User: What surface does this antibody Fv cover on its target, the HTH araC/xylS-type domain-containing protein from Pectobacterium?

Target: MVATLRRRLSAEQTRFDVLLLETRMQHAMMLVQTTSWSMQRLAEACGYKSSARFSEQFKNRFGCSPTKIR

Starting Fv: VH: EVQLVESGGGLVQPGGSLRLSCAASGFTSSNYNMHWVRQAPGQGLEWVAYINLYLGIKSYADSVKGRFTISADTSKNTAYLQMNSLRAEDTAVYYCARQDFGIGNPHGTWKLDYWGQGTLVTVSS VL: DIQMTQSPSSLSASVGDRVTITCRASQSIGNWLAWYQQKPGKAPKLLIYSASYLQSGVPSRFSGSRSGTDFTLTISSLQPEDFATYYCQQSAADSDYATFGQGTKVEIK

Structure prediction before any mutation:
Amino acid sequence: MVATLRRRLSAEQTRFDVLLLETRMQHAMMLVQTTSWSMQRLAEACGYKSSARFSEQFKNRFGCSPTKIR
Amino acid sequence: EVQLVESGGGLVQPGGSLRLSCAASGFTSSNYNMHWVRQAPGQGLEWVAYINLYLGIKSYADSVKGRFTISADTSKNTAYLQMNSLRAEDTAVYYCARQDFGIGNPHGTWKLDYWGQGTLVTVSS
Amino acid sequence: DIQMTQSPSSLSASVGDRVTITCRASQSIGNWLAWYQQKPGKAPKLLIYSASYLQSGVPSRFSGSRSGTDFTLTISSLQPEDFATYYCQQSAADSDYATFGQGTKVEIK
Repeated sequence: MVATLRRRLSAEQTRFDVLLLETRMQHAMMLVQTTSWSMQRLAEACGYKSSARFSEQFKNRFGCSPTKIR
Repeated sequence: EVQLVESGGGLVQPGGSLRLSCAASGFTSSNYNMHWVRQAPGQGLEWVAYINLYLGIKSYADSVKGRFTISADTSKNTAYLQMNSLRAEDTAVYYCARQDFGIGNPHGTWKLDYWGQGTLVTVSS
Repeated sequence: DIQMTQSPSSLSASVGDRVTITCRASQSIGNWLAWYQQKPGKAPKLLIYSASYLQSGVPSRFSGSRSGTDFTLTISSLQPEDFATYYCQQSAADSDYATFGQGTKVEIK
């Protein structure tokens, strides 16, 4: 019973994390296309502490770096 | 089942042009980059270009910028490399390779896990 | 541009030997490095991605590791089918190009 509940909570957290990441990345794409903000400013606006982490997540999601969009 | 097949290689004179094709089959995802990688006889691998099929974004190695154009026809699952102003140094086997990408997968970007058999381009007078 | 310095250029080894191949990046590339095996007349085959993850279907005797900008491919016990040329390949997170090392030919002693 406890193990089953623990599995369900973990699965729901995983689905939430995926939705959050997708929301962040769609917001990131919009900002990349509509602003001239630095990579650090873009990262901060999307909830990332570093531009390196932001660029990594963006490239994983979209297949190219944010700077290539511009 | 999953296949990439290159075609269009051959012998061409310096200054000439060729168009390579890479036909893809057996794939179920549309979120991918298609790459061209070449290998001169007895030499190592050299990345040439990619096209992002999702966004249409393209990138080229400095050695081919302005001479080569990558494109794709998604209705045919085919990528192309138009090669103009060919030089002897462009002589190589040209491979196409596929790179899938997706949300939250930091392990997957720019791993070239599917390759074609290669097509030989010889630039010689 | 990011340079990949691969060493050695060639080596001779016997079946059963432990083989180590190194690539050094000229600047930080995080874990964005892959290793490929190529046999004569064949397309390259992916072995390791993201510095240390084994591609599906690749034998567990292959492993990859990273220390800073130094990356290592290890074959723990060389088999007859492992005589080939090996390439590293970078694709840093903030760039939209790739660079291969010059290759390491592993030959039978």

Model: It covers the target's helix around E56 to F62, the G63 to S65 loop, and nearby helical residues including L21, E22, M29 and K68. All structures and binding outcomes here are computed, not measured. Numbering is sequential along each chain, and antibody residues are marked heavy or light.

User: Are heavy N52->I, heavy F101->L and light W32->Y likely to hurt binding?

Model: Yes, likely by a lot. No reliable pose emerges. Originally, heavy N52 hydrogen-bonds to target F62's backbone, heavy F101 rests on target R61 to G63, and light W32 meets target E56 and K59. Isoleucine cannot make asparagine's bond, but any edit could be responsible.

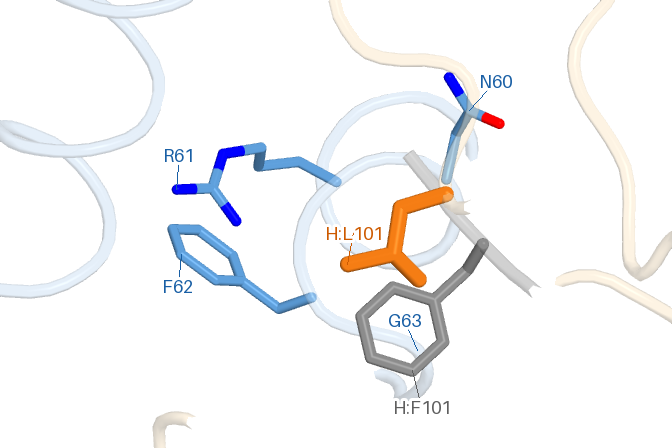
Heavy F101->L beside target N60 to G63, with the old side chain gray, the new orange and the target blue. Dashes in these pictures mark polar contacts in a single prediction; the text goes by what most predictions agree on, which may be fewer bonds.

User: Does heavy Y50->K improve, impair or maintain binding?

Model: It likely impairs it severely, leaving no dependable pose. The tyrosine grazes target G63, C64 and K68, so lysine may bring an unwelcome positive charge near K68.

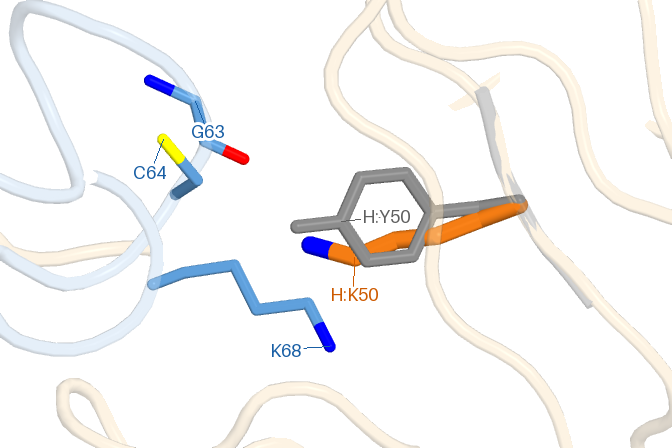
Heavy Y50->K, overlaid on the incumbent's pose, near target G63, C64 and K68.

User: Is binding better after heavy F101->L, P106->D and T109->A?

Model: No, it is predicted to be worse. Heavy L101 keeps target G63 but loses R61 and F62, heavy A109 cannot hydrogen-bond to target N60, and heavy D106 makes no lasting contact. The thinner interface plausibly explains it.

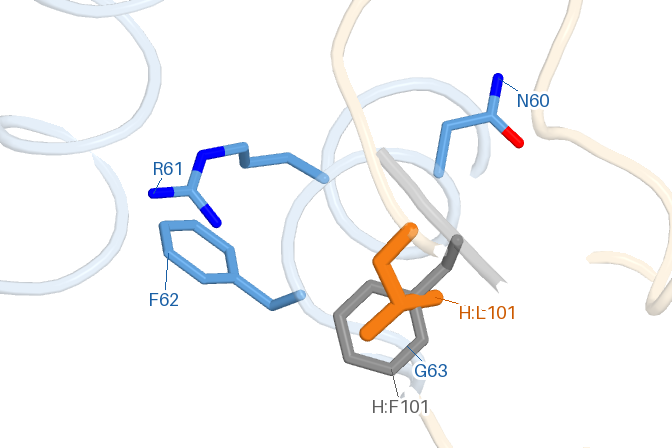
Heavy F101->L beside target N60 to G63.

User: How does heavy Y54->L stack up against the incumbent?

Model: Ahead in the prediction, so it becomes the incumbent. Both side chains lie against target F62, so the contacts don't explain the gain. Leucine may simply fit that ring better.

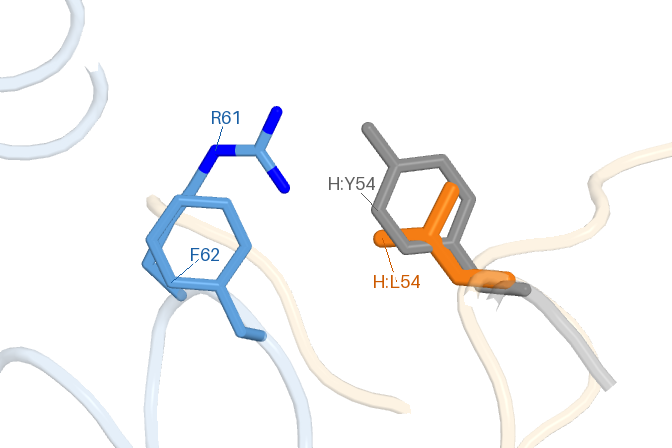
Heavy Y54->L beside target R61 and F62.

User: Would heavy N31->L, L54->I and G108->V weaken the interaction?

Model: Yes, a large loss is predicted, with no trustworthy pose. The incumbent's heavy G108 backbone bonds to target N60, and valine might distort that loop. The edits near target R61 and F62 could also contribute.

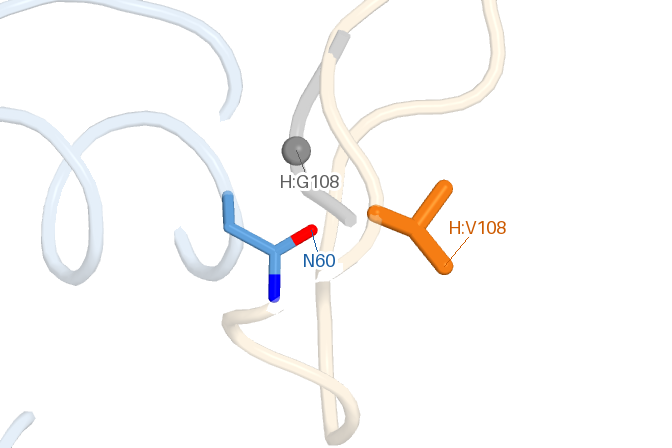
Heavy G108->V, overlaid on the incumbent's pose, near target N60.

User: What is your estimate for heavy G108->Q with light W32->T, S91->R and D96->T?

Model: Binding likely suffers badly, and the pose is uncertain. Arginine introduces positive charge where light S91 meets target K59, while light D96's bonds to target S65 are put at risk. No single cause is isolated.

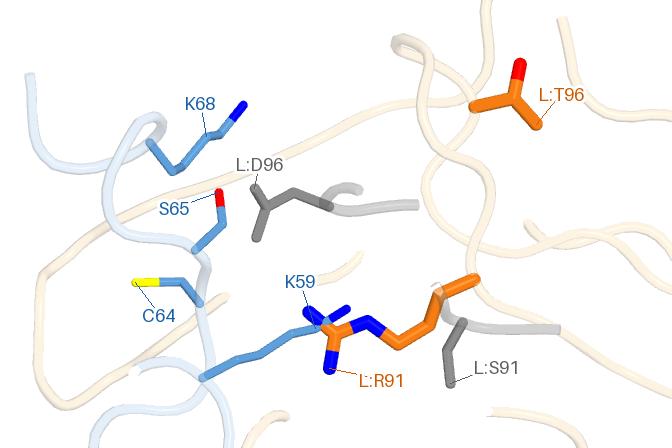
Light S91->R and D96->T, overlaid on the incumbent's pose, near target K59, S65 and K68.

User: Is binding better with heavy G102->A, light W32->F and light S95->I?

Model: Not better; the prediction is about unchanged, so the incumbent stays. Heavy A102 and light I95 keep their backbone bonds to target N60 and K59. The alanine adds packing on N60, perhaps offsetting light F32's loss of K59 and heavy I103's loss of target V18 and E22.

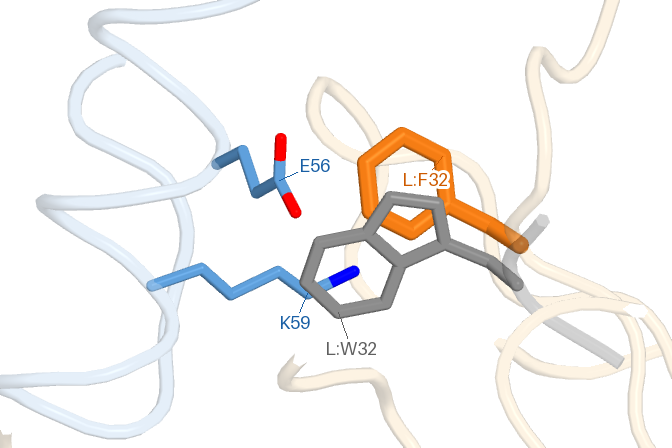
Light W32->F beside target E56 and K59.

User: Where does the candidate with heavy I57->L, I103->L and W110->E stand?

Model: It is predicted to be ahead, and all three edits carry forward. The edited residues actually give up contacts, with target I69, V18 and K59 respectively. Elsewhere, heavy T109 gains a hydrogen bond to target N60, light S91 gains one to K59, and light A93 reaches target S55. The benefit may therefore be indirect.

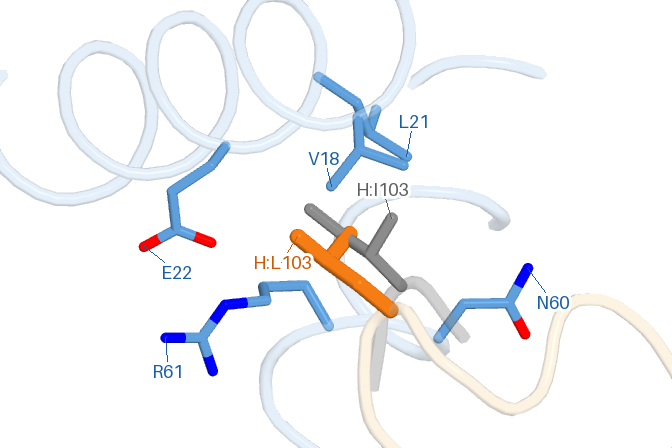
Heavy I103->L beside target V18, L21, E22 and R61.

User: Are heavy K58->Q and G102->Y with light W32->D and D94->N likely to hurt?

Model: Yes, they likely do. Both heavy positions keep their backbone bonds, and light N94 still only brushes target S65. But light D32 replaces ring packing with a negative charge near target E56, a plausible repulsion. Heavy T109 also loses its bond to target N60.

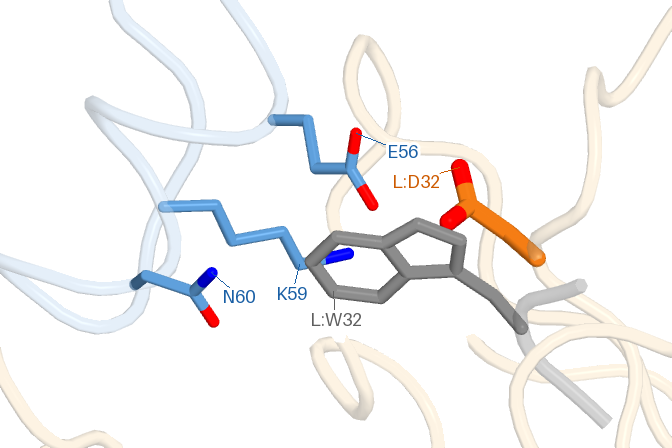
Light W32->D beside target E56, K59 and N60.

User: Do heavy N52->D, L55->M and P106->V with light D96->Y improve, impair or maintain binding?

Model: They likely impair it greatly, and no convincing pose remains. Aspartate lacks the amide hydrogen heavy N52 probably donates to target F62's backbone, and tyrosine may not fit light D96's place at target S65. Both are suspects only.

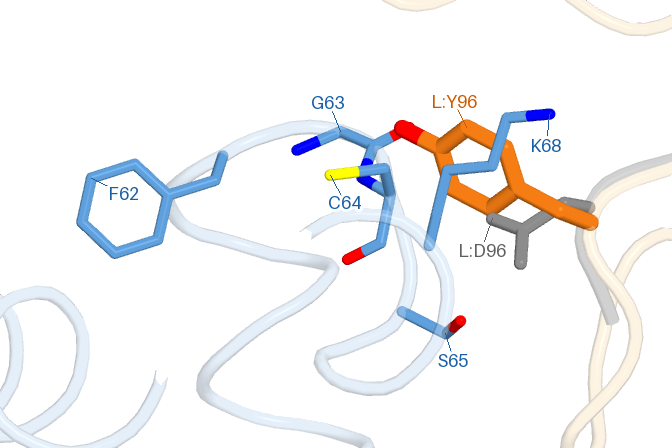
Light D96->Y, overlaid on the incumbent's pose, near target C64, S65 and K68.

User: Is binding better after heavy S30->N, Y50->W and D100->Y with light S95->V?

Model: Better, yes, by prediction, making this the incumbent. Heavy W50 sits against target C64 and K68, where tyrosine made only glancing contact. Heavy N30 and Y100 have no stable target contact, and light V95 keeps its backbone bond to target K59. The larger ring may help, though it is not isolated, and heavy T109's bond to target N60 disappears.

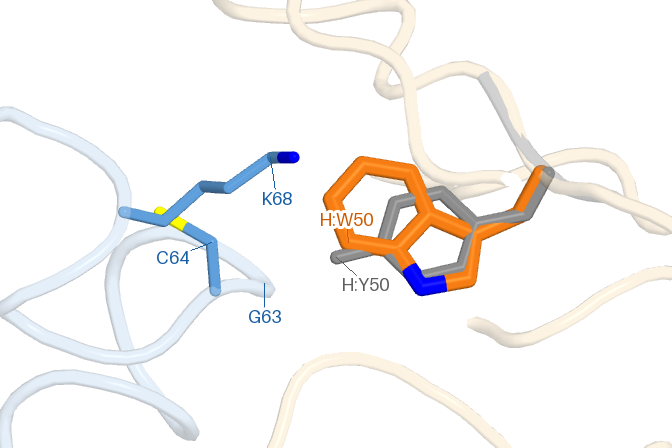
Heavy Y50->W beside target G63, C64 and K68.

User: How do heavy N52->V and G108->L with light S91->Y and D96->E compare?

Model: Far behind in the prediction, without a reliable pose. The edits remove the side chains that bond to target F62, K59 and S65, so several anchors may fail together.

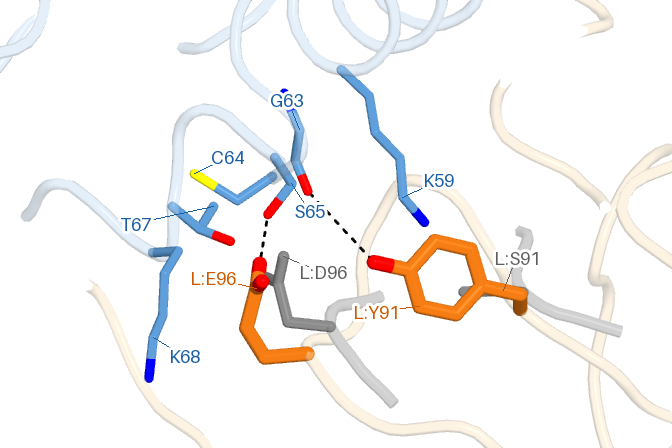
Light D96->E and S91->Y near target K59, S65 and K68.

User: Would heavy N52->H, K58->S, S59->H and G102->L harm the interaction?

Model: Yes, probably severely, and the pose is unresolved. Heavy K58 and G102 bond through their backbones and have kept those bonds through other edits. That casts suspicion on histidine at target F62, without proving it.

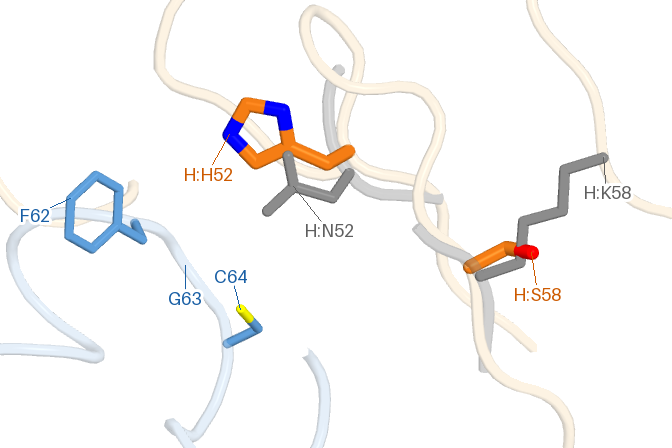
Heavy N52->H and K58->S, overlaid on the incumbent's pose, near target F62 to C64.

User: What do you expect from heavy L55->F, F101->I and G108->P with light S91->G?

Model: Binding is likely much impaired, with no credible pose. The candidate removes heavy F101's ring from target R61 to G63 and light S91's hydroxyl from target K59. Proline may also constrain the heavy loop.

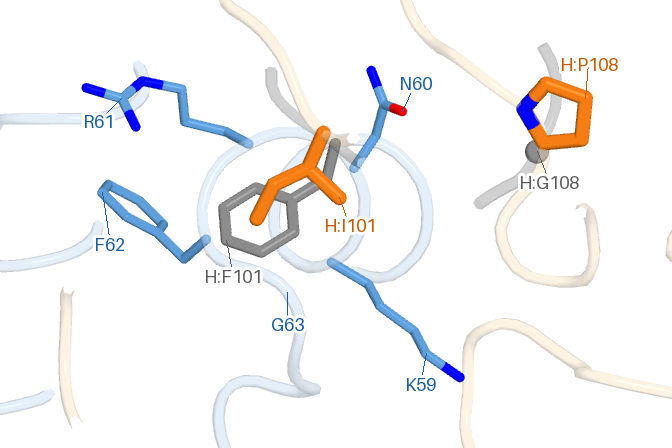
Heavy F101->I and G108->P near target K59 to G63.

User: Is binding better after heavy L55->R?

Model: No, it is predicted to be far worse, and no firm pose emerges. The leucine touches target F62 near M29 and I69, a nonpolar patch that probably accommodates a charge poorly.

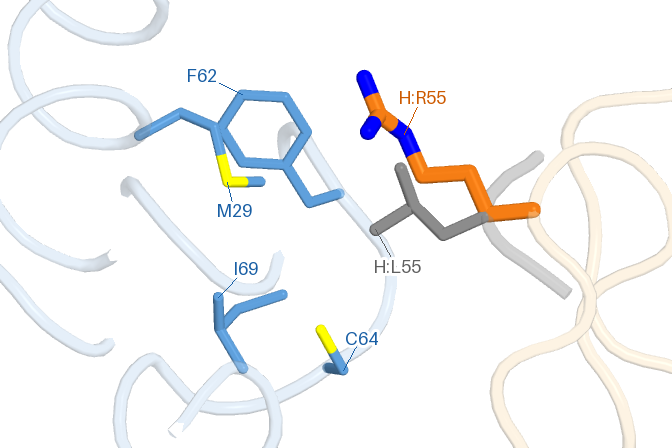
Heavy L55->R, overlaid on the incumbent's pose, near target M29, F62 and I69.

User: How do heavy N33->P and L54->F with light S91->A stack up?

Model: Far behind, as modelled, with the pose in doubt. Heavy N33's bond to target G63's backbone and light S91's side-chain bond to target K59 both lose their polar groups, while the residue against target F62 grows. Their effects cannot be separated.

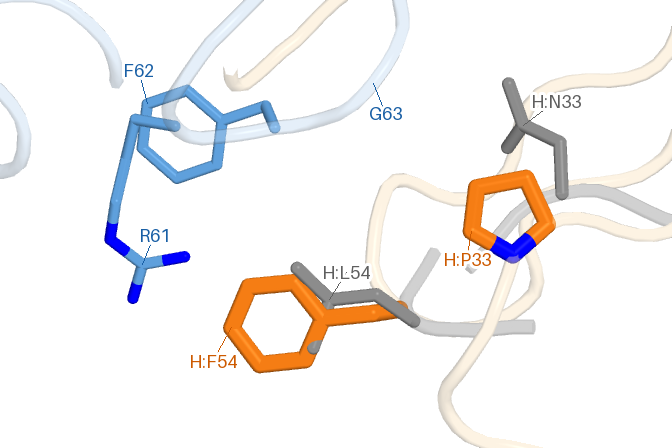
Heavy L54->F and N33->P, overlaid on the incumbent's pose, near target R61 to G63.

User: Are heavy L55->F, L57->F and T109->N with light W32->Y likely to hurt?

Model: Yes, they likely hurt. Heavy F57 adds target K68 and I69, and heavy N109 bonds to target N60. However, heavy W50 loses K68, heavy L54 loses target F62, and light Y32 loses target K59. The added rings may displace useful neighbors.

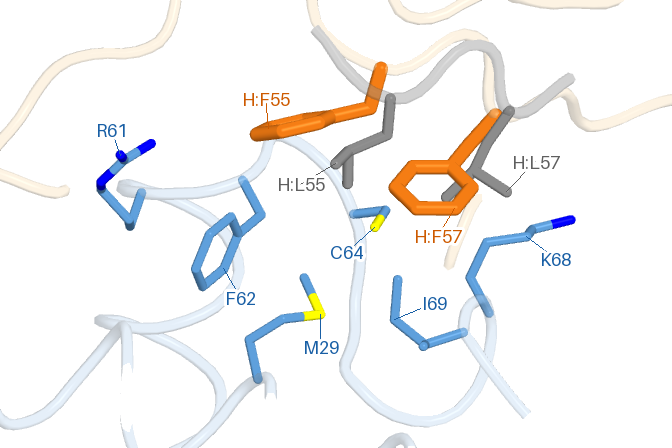
Heavy L57->F and L55->F beside target F62, C64, K68 and I69.

User: Do heavy S59->R and L103->I with light W32->Y and S91->A improve, impair or maintain binding?

Model: They likely impair it greatly. Heavy I103 keeps leucine's contacts, and heavy R59 only skims target K68. Light Y32 gains a bond to target E56 but leaves K59, which also loses light S91's side-chain bond. A looser hold on K59 may contribute, as may heavy W50 losing K68.

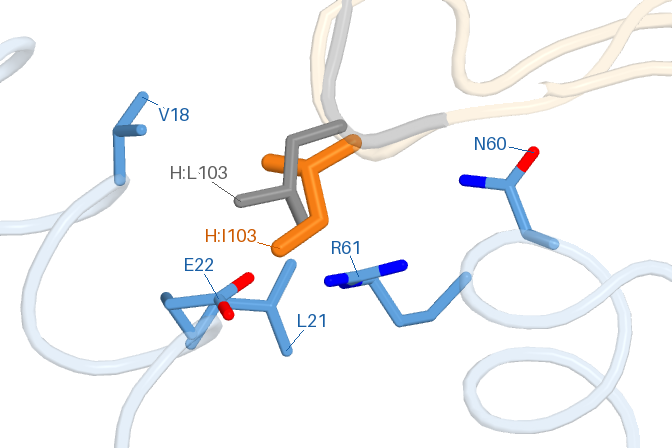
Heavy L103->I beside target L21, E22 and R61.

User: Which design is best overall?

Model: The incumbent, carrying heavy S30->N, Y50->W, Y54->L, I57->L, D100->Y, I103->L and W110->E with light S95->V. It is predicted to bind far better than the start, with a confidently modelled interface.

Its sequence: VH: EVQLVESGGGLVQPGGSLRLSCAASGFTSNNYNMHWVRQAPGQGLEWVAWINLLLGLKSYADSVKGRFTISADTSKNTAYLQMNSLRAEDTAVYYCARQYFGLGNPHGTEKLDYWGQGTLVTVSS VL: DIQMTQSPSSLSASVGDRVTITCRASQSIGNWLAWYQQKPGKAPKLLIYSASYLQSGVPSRFSGSRSGTDFTLTISSLQPEDFATYYCQQSAADVDYATFGQGTKVEIK

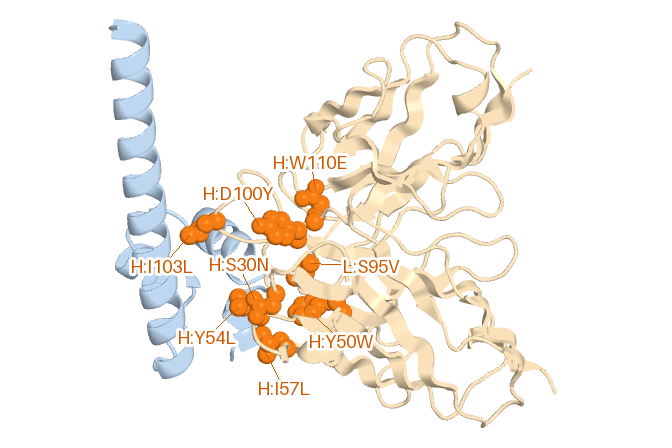
The final complex, target pale blue and binder pale orange, with changed side chains as orange spheres.

User: What does this target want from a binder?

Model: The predictions favor nonpolar packing around a set of hydrogen bonds. Heavy L54 and L55 cover target F62, heavy W50 and L57 cover C64, heavy F101 spans R61 to G63, and heavy L103 meets L21, E22 and R61. Light W32 lies across target E56 and K59.

They also favor small polar side chains: heavy N33 and N52 at the target's G63 and F62 backbone, light S91 at K59, and light D96 at S65. Every candidate changing these is predicted to be far worse, though always alongside other edits. The same holds for heavy G108. Backbone contacts at heavy 58, heavy 102 and light 95 can survive substitution.

Avoid positive charge at heavy 50 and 55, where single edits give large predicted losses, and, more tentatively, negative charge beside target E56 or extra rings at heavy 55 and 57.